Antibody Fv variants against an ACB domain-containing protein

Target, an ACB domain-containing protein from leotiomyceta: MPAQQSAEFKKAAEDSRKLKAKPTDNELLELYGLFKQGTQDPPFEQSKAPGMFELKEKAKRGAWEKVHKEGVTAANAQKKYVALVESLKKKYGHN

Starting Fv, with the heavy chain (HC) and light chain (LC) each numbered sequentially: VH: QITLKESGPTLVKPTQTLTLTCTFSGFSLTTNLIEVSWIRQPPGKALEWLASIDHIDEKDYNPSLKSRLTVTKDTSKNQVVLTMTNMDPVDTATYYCARAEYFTLDYWGQGTLVTVSS VL: DIQMTQSPSSLSTSVGDRVTITCRASQDIKNSLAWYQQKPGKAPKLLIYDADDLQSGVASRFSGSGSGTDFTFTISSLQPEDVATYFCQQYKVVPLTFGQGTKLEIK

Structure prediction before any mutation:
């Protein structure tokens, strides 16, 4: 069952697309993992794994798996996502 | 400054096992999305990817050569080691180690020519 | 395995000319394509990643475009130091595979 998204989380998701410069690949993967854990749509245990040889899809799933295995709840993932977006806005600028 | 350097024998006989060491500096194999890869280039021919190893000891091998290849690392020494068994004259090539960031090879060693001959 | 086919295999042009090299993947690789330059006796150098992103420190005369299966590498105005072999590489799936290369010379 998808997690309810906070107003702050929805705003952060919108803002993450409006940064003045492109974040690093690690920053983008971290955003991805927190976003997937925060939304639970689907939950990690119900998600389909990528093909074993698909390199970038494996990296994206790995970033999500890390957050999941650390026991981060959907609510806390949303809070961490908001915090990360705020730090990226400071680092790269935002409109 | 990121550097990588290959070391090992430059001449091996057919059937022998080749062992090459990649010694690197300026980065660590403890960082996500960073890998060390081995690539070879026979004289005048295309590059061929051999193997990669990442920060959590995950390894990928070229399936056509997998039975002959082993890659290992020693994080404390900033070294990655490639072992290739049953060398044949067709394996004569320049062997490179390279850093991969998100699967692209952004820093390469100078390469070492390995000749396989009787 | 995904095969990478480059065209042309060699090219001889003049300083200042626009150079175009193509690379075709045997399967859809989205944008997971890099371009490398290799000068004689030297290791390859990464120029372009993700099909069209310029690596840091690389001259702006180099560019890339394309997605899916058809990709193009361009030098907007050839310089003497650009004499090299150029090749593409896909990194969508294992094994990583390279094109056969295009040898670029100056008339």
């Amino acid at each position: 069952m998808p997690a309810q998204q906070s107003a702050e989380f929805k705003k952060a998701a919108e803002d993450s697309r409006k940064l003045k410069a492109k974040p690093t690949d690690n920053e983008l993967l971290e955003l991805y993992g927190l976003f997937k854990q925060g939304t639970q749509d689907p939950p990690f245990e119900q998600s389909k794994a990528p093909g074993m040889f698909e390199l970038k899809e494996k990296a994206k799933r790995g970033a999500w798996e890390k957050v999941h295995k650390e026991g981060v709840t959907a609510a806390n993932a949303q809070k961490k996502y908001v915090a990360l977006v705020e730090s990226l806005k400071k680092k790269y600028g935002h409109n | 400054q990121i550097t990588l350097k290959e070391s090992g024998p430059t001449l091996v006989k057919p059937t022998q096992t080749l062992t090459l060491t990649c010694t690197f500096s300026g980065f660590s194999l403890t960082t996500n999305l960073i890998e060390v890869s081995w690539i070879r280039q026979p004289p005048g021919k295309a590059l061929e990817w051999l193997a990669s190893i990442d920060h959590i000891d995950e390894k990928d091998y070229n399936p056509s050569l997998k039975s002959r290849l082993t890659v290992t690392k020693d994080t404390s020494k900033n070294q990655v080691v490639l072992t290739m068994t049953n060398m044949d004259p067709v394996d004569t090539a320049t062997y490179y180690c390279a850093r991969a960031e998100y699967f692209t090879l952004d820093y390469w060693g100078q390469g070492t020519l390995v000749t396989v001959s009787s | 395995d995904i095969q990478m086919t480059q065209s042309p295999s060699s090219l001889s042009t003049s300083v200042g000319d626009r150079v175009t090299i193509t690379c075709r993947a045997s399967q859809d690789i989205k944008n997971s394509l890099a371009w490398y330059q290799q000068k004689p006796g030297k290791a390859p150098k990464l120029l372009i990643y993700d099909a069209d992103d310029l690596q840091s420190g690389v001259a702006s005369r180099f560019s890339g475009s394309g997605s899916g299966t058809d990709f193009t590498f361009t030098i907007s105005s050839l310089q003497p130091e650009d004499v090299a072999t150029y090749f593409c590489q896909q990194y969508k799936v294992v094994p990583l595979t390279f094109g056969q290369g295009t040898k670029l010379e100056i008339k």

Nothing was measured; every structure and outcome below came from computational prediction.

Round 1. HC F103W enlarged a CDR-H3 phenylalanine that rested against target L55, K56 and A59. Relative to the starting design, predicted binding deteriorated, and the edit was dropped. The variant could not be placed reliably on the target, so its contacts were unknown. The larger indole may have been a poor fit for this helical surface.

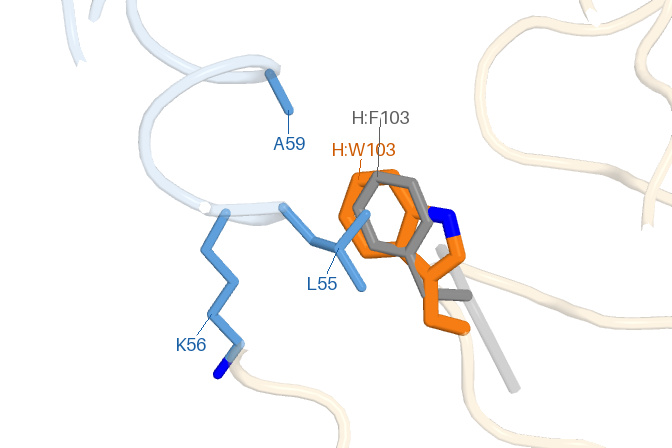
HC F103W beside target L55, K56 and A59, with the old side chain in gray, the new one in orange and target residues in blue. Dashes in these pictures mark polar contacts in a single prediction; the discussion ignores those that don't recur across predictions.

Round 2. HC F103L put a smaller, branched side chain in place of the same ring on target L55, K56 and A59. With the starting design as the baseline, the edit sharply lowered predicted affinity, so F103 stayed. No trustworthy bound arrangement emerged. Leucine is also nonpolar, which suggested that the site depended on the size and flat shape of the ring as well as its hydrophobicity.

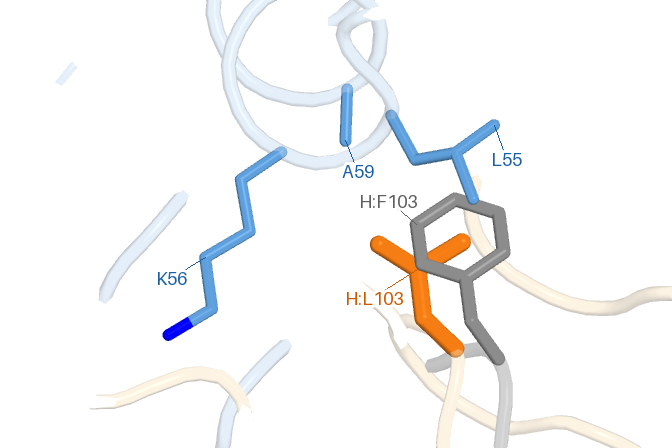
HC F103L with target L55, K56 and A59.

Round 3. HC L33K placed a positive charge in CDR-H1, where leucine lay against target D25, N26 and L29. When lysine went into the binder, expected affinity fell steeply, and the edit was discarded. The modelled complex was too uncertain to read. Any attraction to target D25 apparently could not make up for losing leucine's nonpolar fit beside target L29.

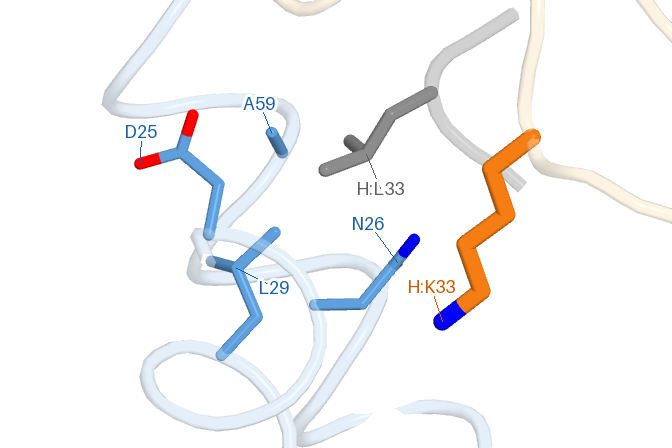
HC L33K laid onto the earlier design's pose, with target D25, N26, L29 and A59.

Round 4. HC D60N neutralized a CDR-H2 aspartate that only grazed target K58. Introducing it gave an improvement in predicted binding, and this became the best design so far. The asparagine itself just brushed target L55, but elsewhere HC E58 formed a salt bridge with target K58, LC K30 formed one with target E57, and LC L96 settled against target L55. Removing a charge near that leucine may have let the surrounding loops seat better.

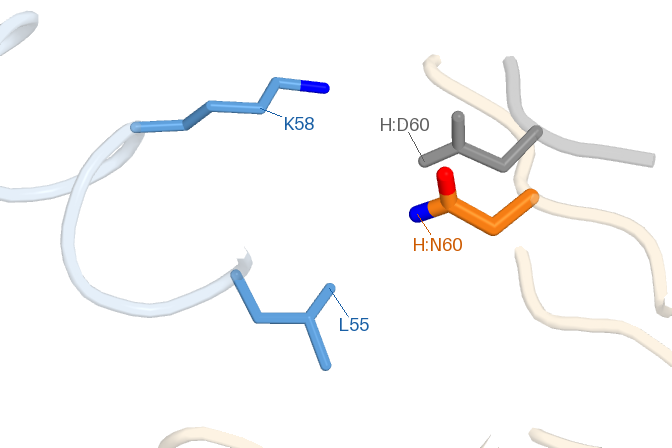
HC D60N near target L55 and K58.

Round 5. HC F103W was tried in the design carrying HC N60, where the phenylalanine contacted target L55 and K56. Relative to the best design so far, modelled binding deteriorated greatly, and F103 was retained. Tryptophan reached target L55, K56 and A59, while LC L96 lost contact with target L55. The extra bulk probably disturbed the way the two chains shared that leucine.

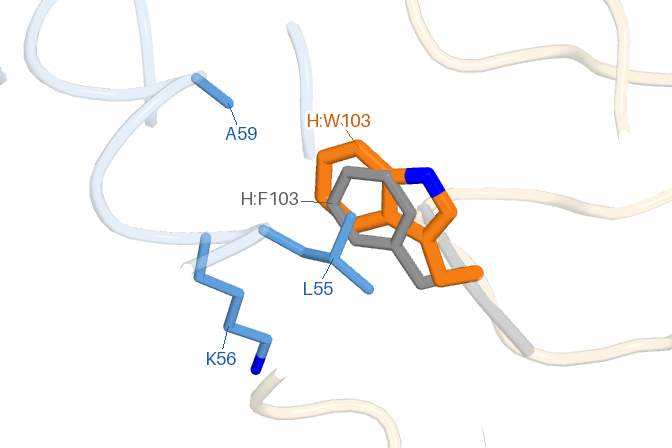
HC F103W and target residues L55, K56 and A59.

Round 6. LC D50Y exchanged a CDR-L2 aspartate, salt-bridged to target K22 and K56, for a neutral aromatic residue. Against the best design so far, it lowered computed affinity by a wide margin and was not kept. The prediction gave no dependable placement of the binder. A small carboxylate suits a position between lysines, and tyrosine likely removed that charge pairing while crowding the site.

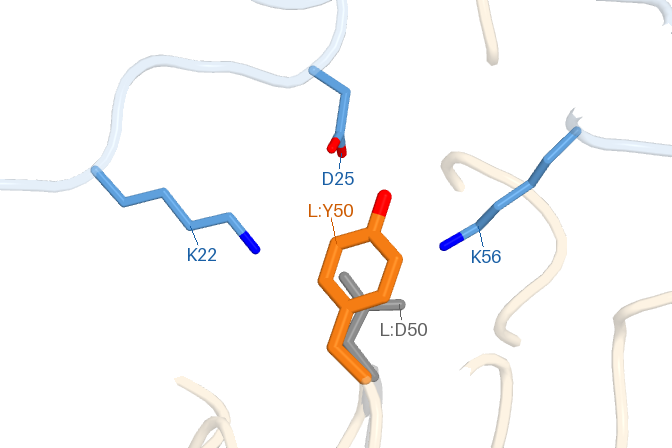
LC D50Y superimposed on the earlier design's pose, with target K22, D25 and K56.

Round 7. HC E58I substituted a nonpolar side chain for the CDR-H2 glutamate paired with target K58. With isoleucine in the binder, predicted affinity fell, so the glutamate stayed. HC I58 made no consistent contact with the target, and LC L96 came away from target L55. The edit seemed to give up a salt bridge and some packing without supplying anything in return.

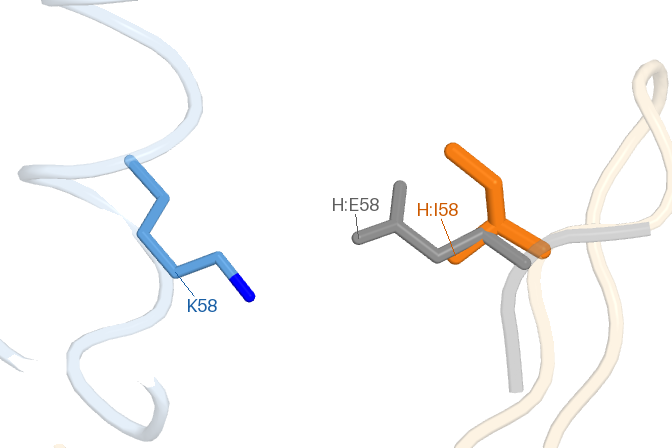
HC E58I with target K58.

Round 8. HC Y102N put a short amide in place of the CDR-H3 tyrosine lying across target D25, L29 and K56. Its introduction brought a large decline in predicted binding, and it was set aside. No reliable complex was obtained. Asparagine presumably lacked the broad face with which a ring can cover a leucine and the hydrocarbon stem of a lysine.

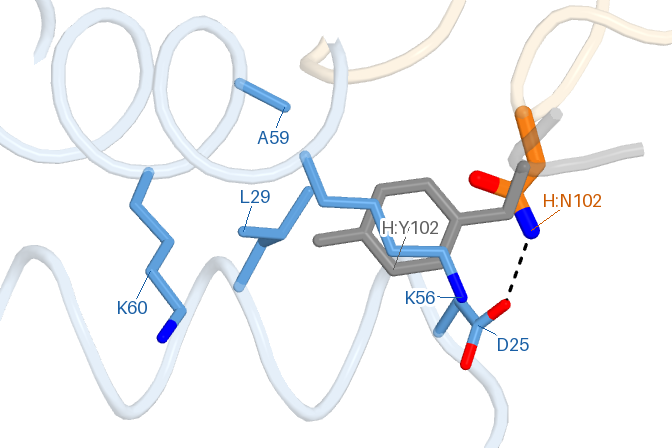
HC Y102N among target D25, L29, K56, A59 and K60.

Round 9. HC Y102Q replaced the same tyrosine, on target D25, L29 and K56, with a longer amide. Compared with the best design so far, expected binding deteriorated severely, and tyrosine remained. The binder's position was again uncertain. Added reach did not appear to make a flexible, polar group a substitute for the ring.

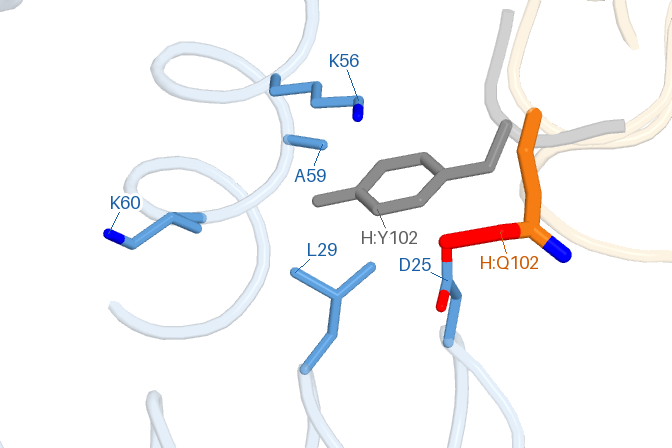
HC Y102Q among target D25, L29, K56, A59 and K60.

Round 10. LC D53W swapped a CDR-L2 aspartate that formed a salt bridge with target K22 for tryptophan. Taking the best design so far as the baseline, the edit lowered predicted affinity and was dropped. The indole lay against target K22, so contact survived, but it was probably worth less than the charge pairing it replaced.

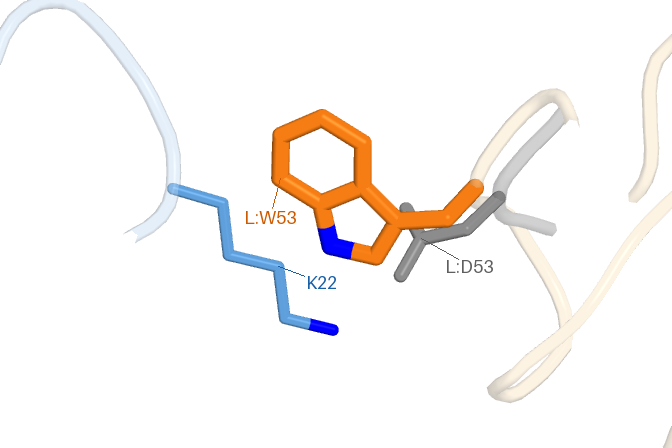
LC D53W beside target K22.

Round 11. LC V94T changed a methyl group to a hydroxyl in CDR-L3, where valine touched target F53 and L55 and shared a backbone hydrogen bond with F53. When threonine went in, modelled affinity roughly held, and valine was kept. The hydrogen bond and the residue's contact with target L55 persisted, although its packing with target F53 disappeared, as did that of LC L96 with L55. The similar shape of threonine may explain the tolerance.

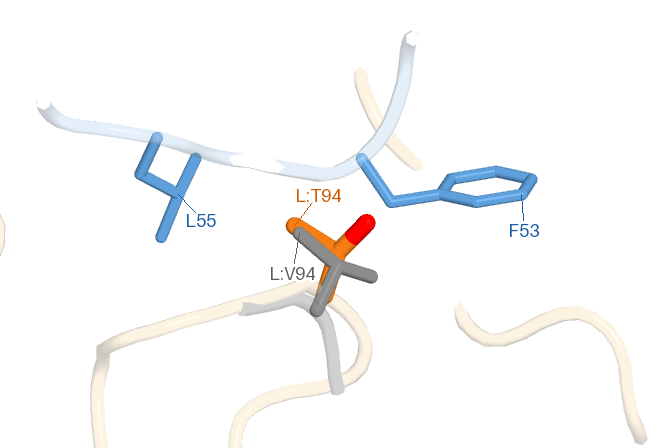
LC V94T with target F53 and L55.

Round 12. LC S32N lengthened a CDR-L1 serine that made only glancing contact with target K56. Introducing asparagine yielded an improvement in computed binding, and it was carried forward with HC D60N. LC N32 now sat against target K56, while the salt bridge from HC E58 to target K58 was lost. Fuller contact with K56, from a polar group compatible with lysine, plausibly outweighed that loss.

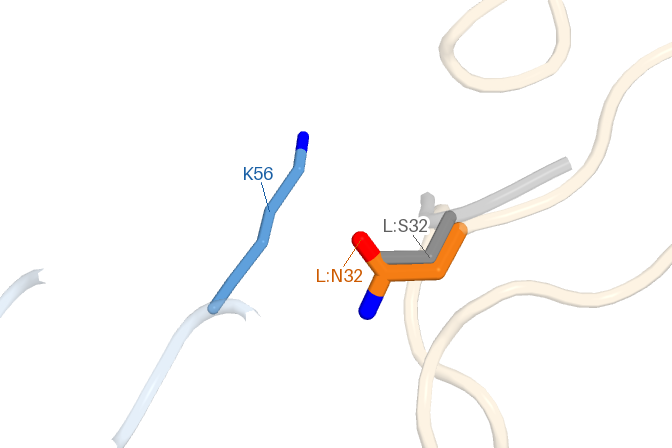
LC S32N beside target K56.

Round 13. LC L96F put an aromatic ring in CDR-L3 where leucine met target L55. Relative to the best design so far, predicted binding improved, and the edit was adopted. Phenylalanine kept that contact, HC N60 closed onto target L55 too, and framework residue HC P63 met target F53. In exchange, LC Y91 left target K56, LC V93 left target E54, and LC K92 lost its backbone hydrogen bond to target L55. The interface seemed to shift toward a better enclosure of target F53 and L55.

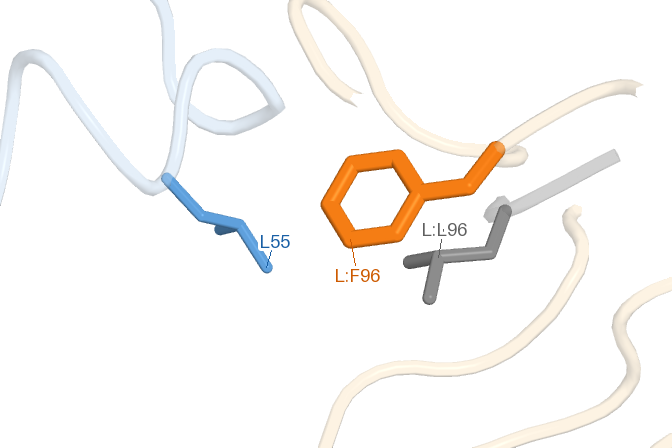
LC L96F with target L55.

Round 14. HC Y102A trimmed the tyrosine spanning target D25, L29 and K56 to a methyl group. With the updated design as the baseline, it lowered expected affinity and was not retained. Alanine touched only target D25, and HC L33 lost contact with target N26, consistent with a need for the ring's coverage. The penalty was milder than for the amides, perhaps because alanine added no polar group, though the parent design also differed.

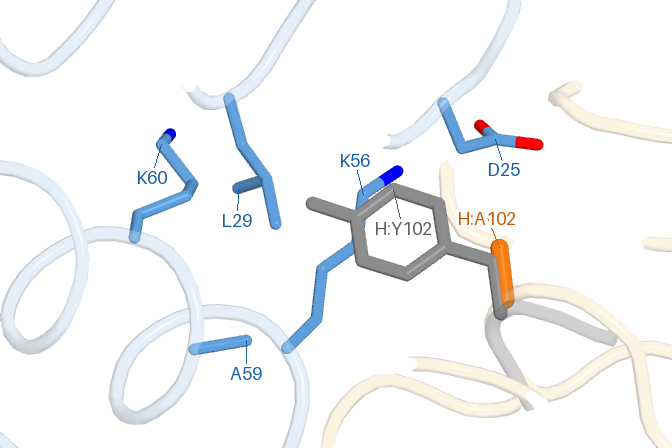
HC Y102A with target D25, L29, K56, A59 and K60.

Round 15. LC K92H replaced a CDR-L3 lysine, by then salt-bridged to target E54, with a mostly neutral histidine. With this edit in the binder, predicted affinity held about level, and lysine stayed. Histidine only skimmed target F53, E54, L55 and E57, while LC N32 gained packing against target K56. Either the salt bridge contributed little or that gain offset it.

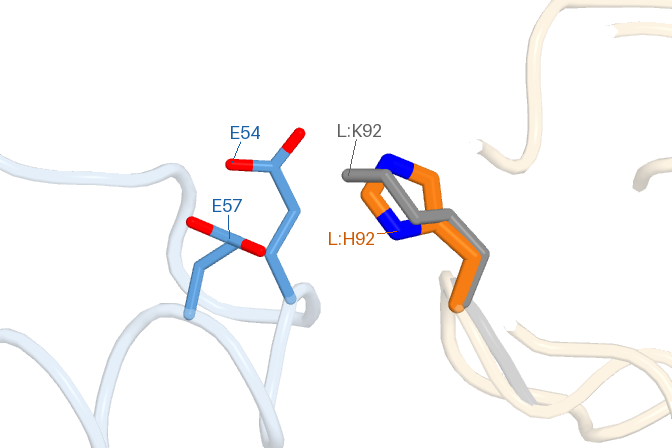
LC K92H near target E54 and E57.

Round 16. HC Y102F removed the hydroxyl from the tyrosine on target D25, L29 and K56. Introducing it produced no clear shift in modelled binding, and the best design so far stood. Phenylalanine kept the same partners, and LC Y91 regained contact with target K56. Together with the other edits here, this pointed to the ring as the important part of the tyrosine.

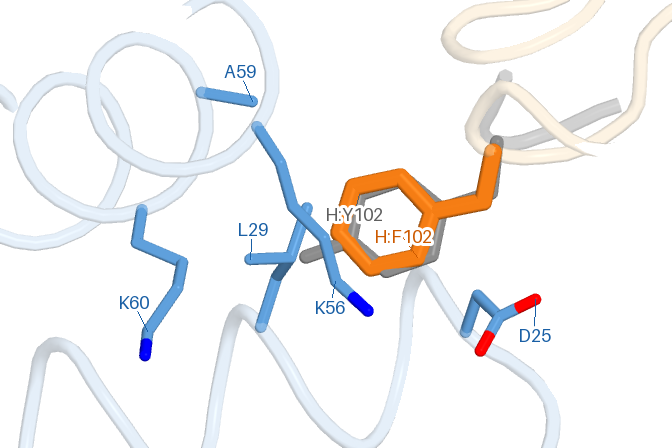
HC Y102F with target D25, L29, K56, A59 and K60.

Round 17. LC V94Y installed a large aromatic residue where valine contacted target F53 and L55 and bonded to the F53 backbone. Relative to the best design so far, predicted binding persisted essentially unchanged, and the edit was not carried forward. Tyrosine retained only target L55, and the contacts of HC N60 with L55 and HC P63 with F53 were lost. Meanwhile LC K30 switched its salt bridge from target E57 to E54, LC K92 lay against E54, and LC Y91 met target K56. These changes may have roughly cancelled.

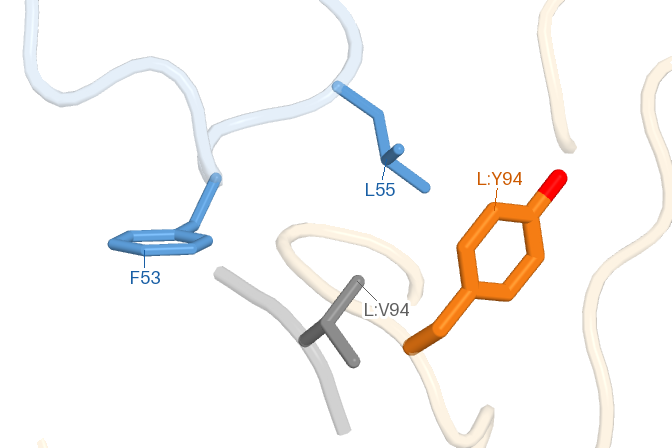
LC V94Y with target F53 and L55.

The best design overall came from round 13 and carried HC D60N, LC S32N and LC L96F. Its predicted binding was far better than that of the start, and its interface was modelled with confidence.

Final sequence: VH: QITLKESGPTLVKPTQTLTLTCTFSGFSLTTNLIEVSWIRQPPGKALEWLASIDHIDEKNYNPSLKSRLTVTKDTSKNQVVLTMTNMDPVDTATYYCARAEYFTLDYWGQGTLVTVSS VL: DIQMTQSPSSLSTSVGDRVTITCRASQDIKNNLAWYQQKPGKAPKLLIYDADDLQSGVASRFSGSGSGTDFTFTISSLQPEDVATYFCQQYKVVPFTFGQGTKLEIK

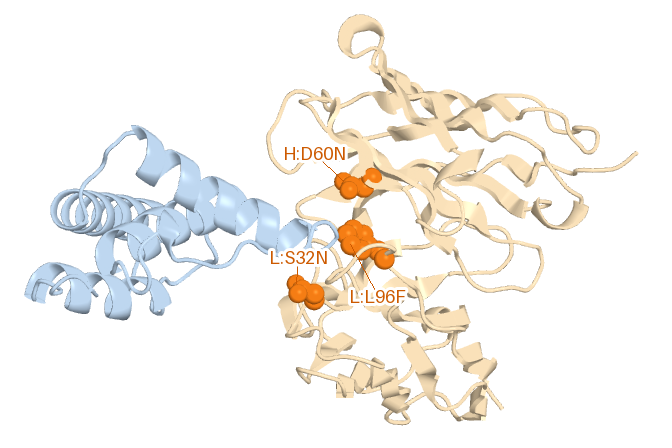
The whole final complex, with the target in pale blue, the binder in pale orange and side chains that differ from the start as orange spheres.

The predictions favored a binder with closely fitted nonpolar side chains at the center of the site. Target L55 was best served by phenylalanine at both HC 103 and LC 96, with neutral asparagine preferred to aspartate nearby at HC 60. The helical patch around target D25 and L29 favored leucine over lysine at HC 33 and an aromatic ring, tyrosine or phenylalanine, at HC 102.

Around that center, they favored partners for the target's lysines: aspartates at LC 50 and LC 53 facing target K22, with LC 50 also reaching K56, and asparagine at LC 32, which hydrogen-bonded to K56 in the final model. Glutamate was preferred to isoleucine at HC 58, although its salt bridge did not last into the final design. LC 92 and LC 94 were more permissive, accepting the substitutions tried with little predicted change.

The changes to avoid, according to the predictions, were a larger ring or an aliphatic side chain at HC 103, loss of the ring at HC 102, a positive charge at HC 33, and bulky aromatics in place of the CDR-L2 aspartates.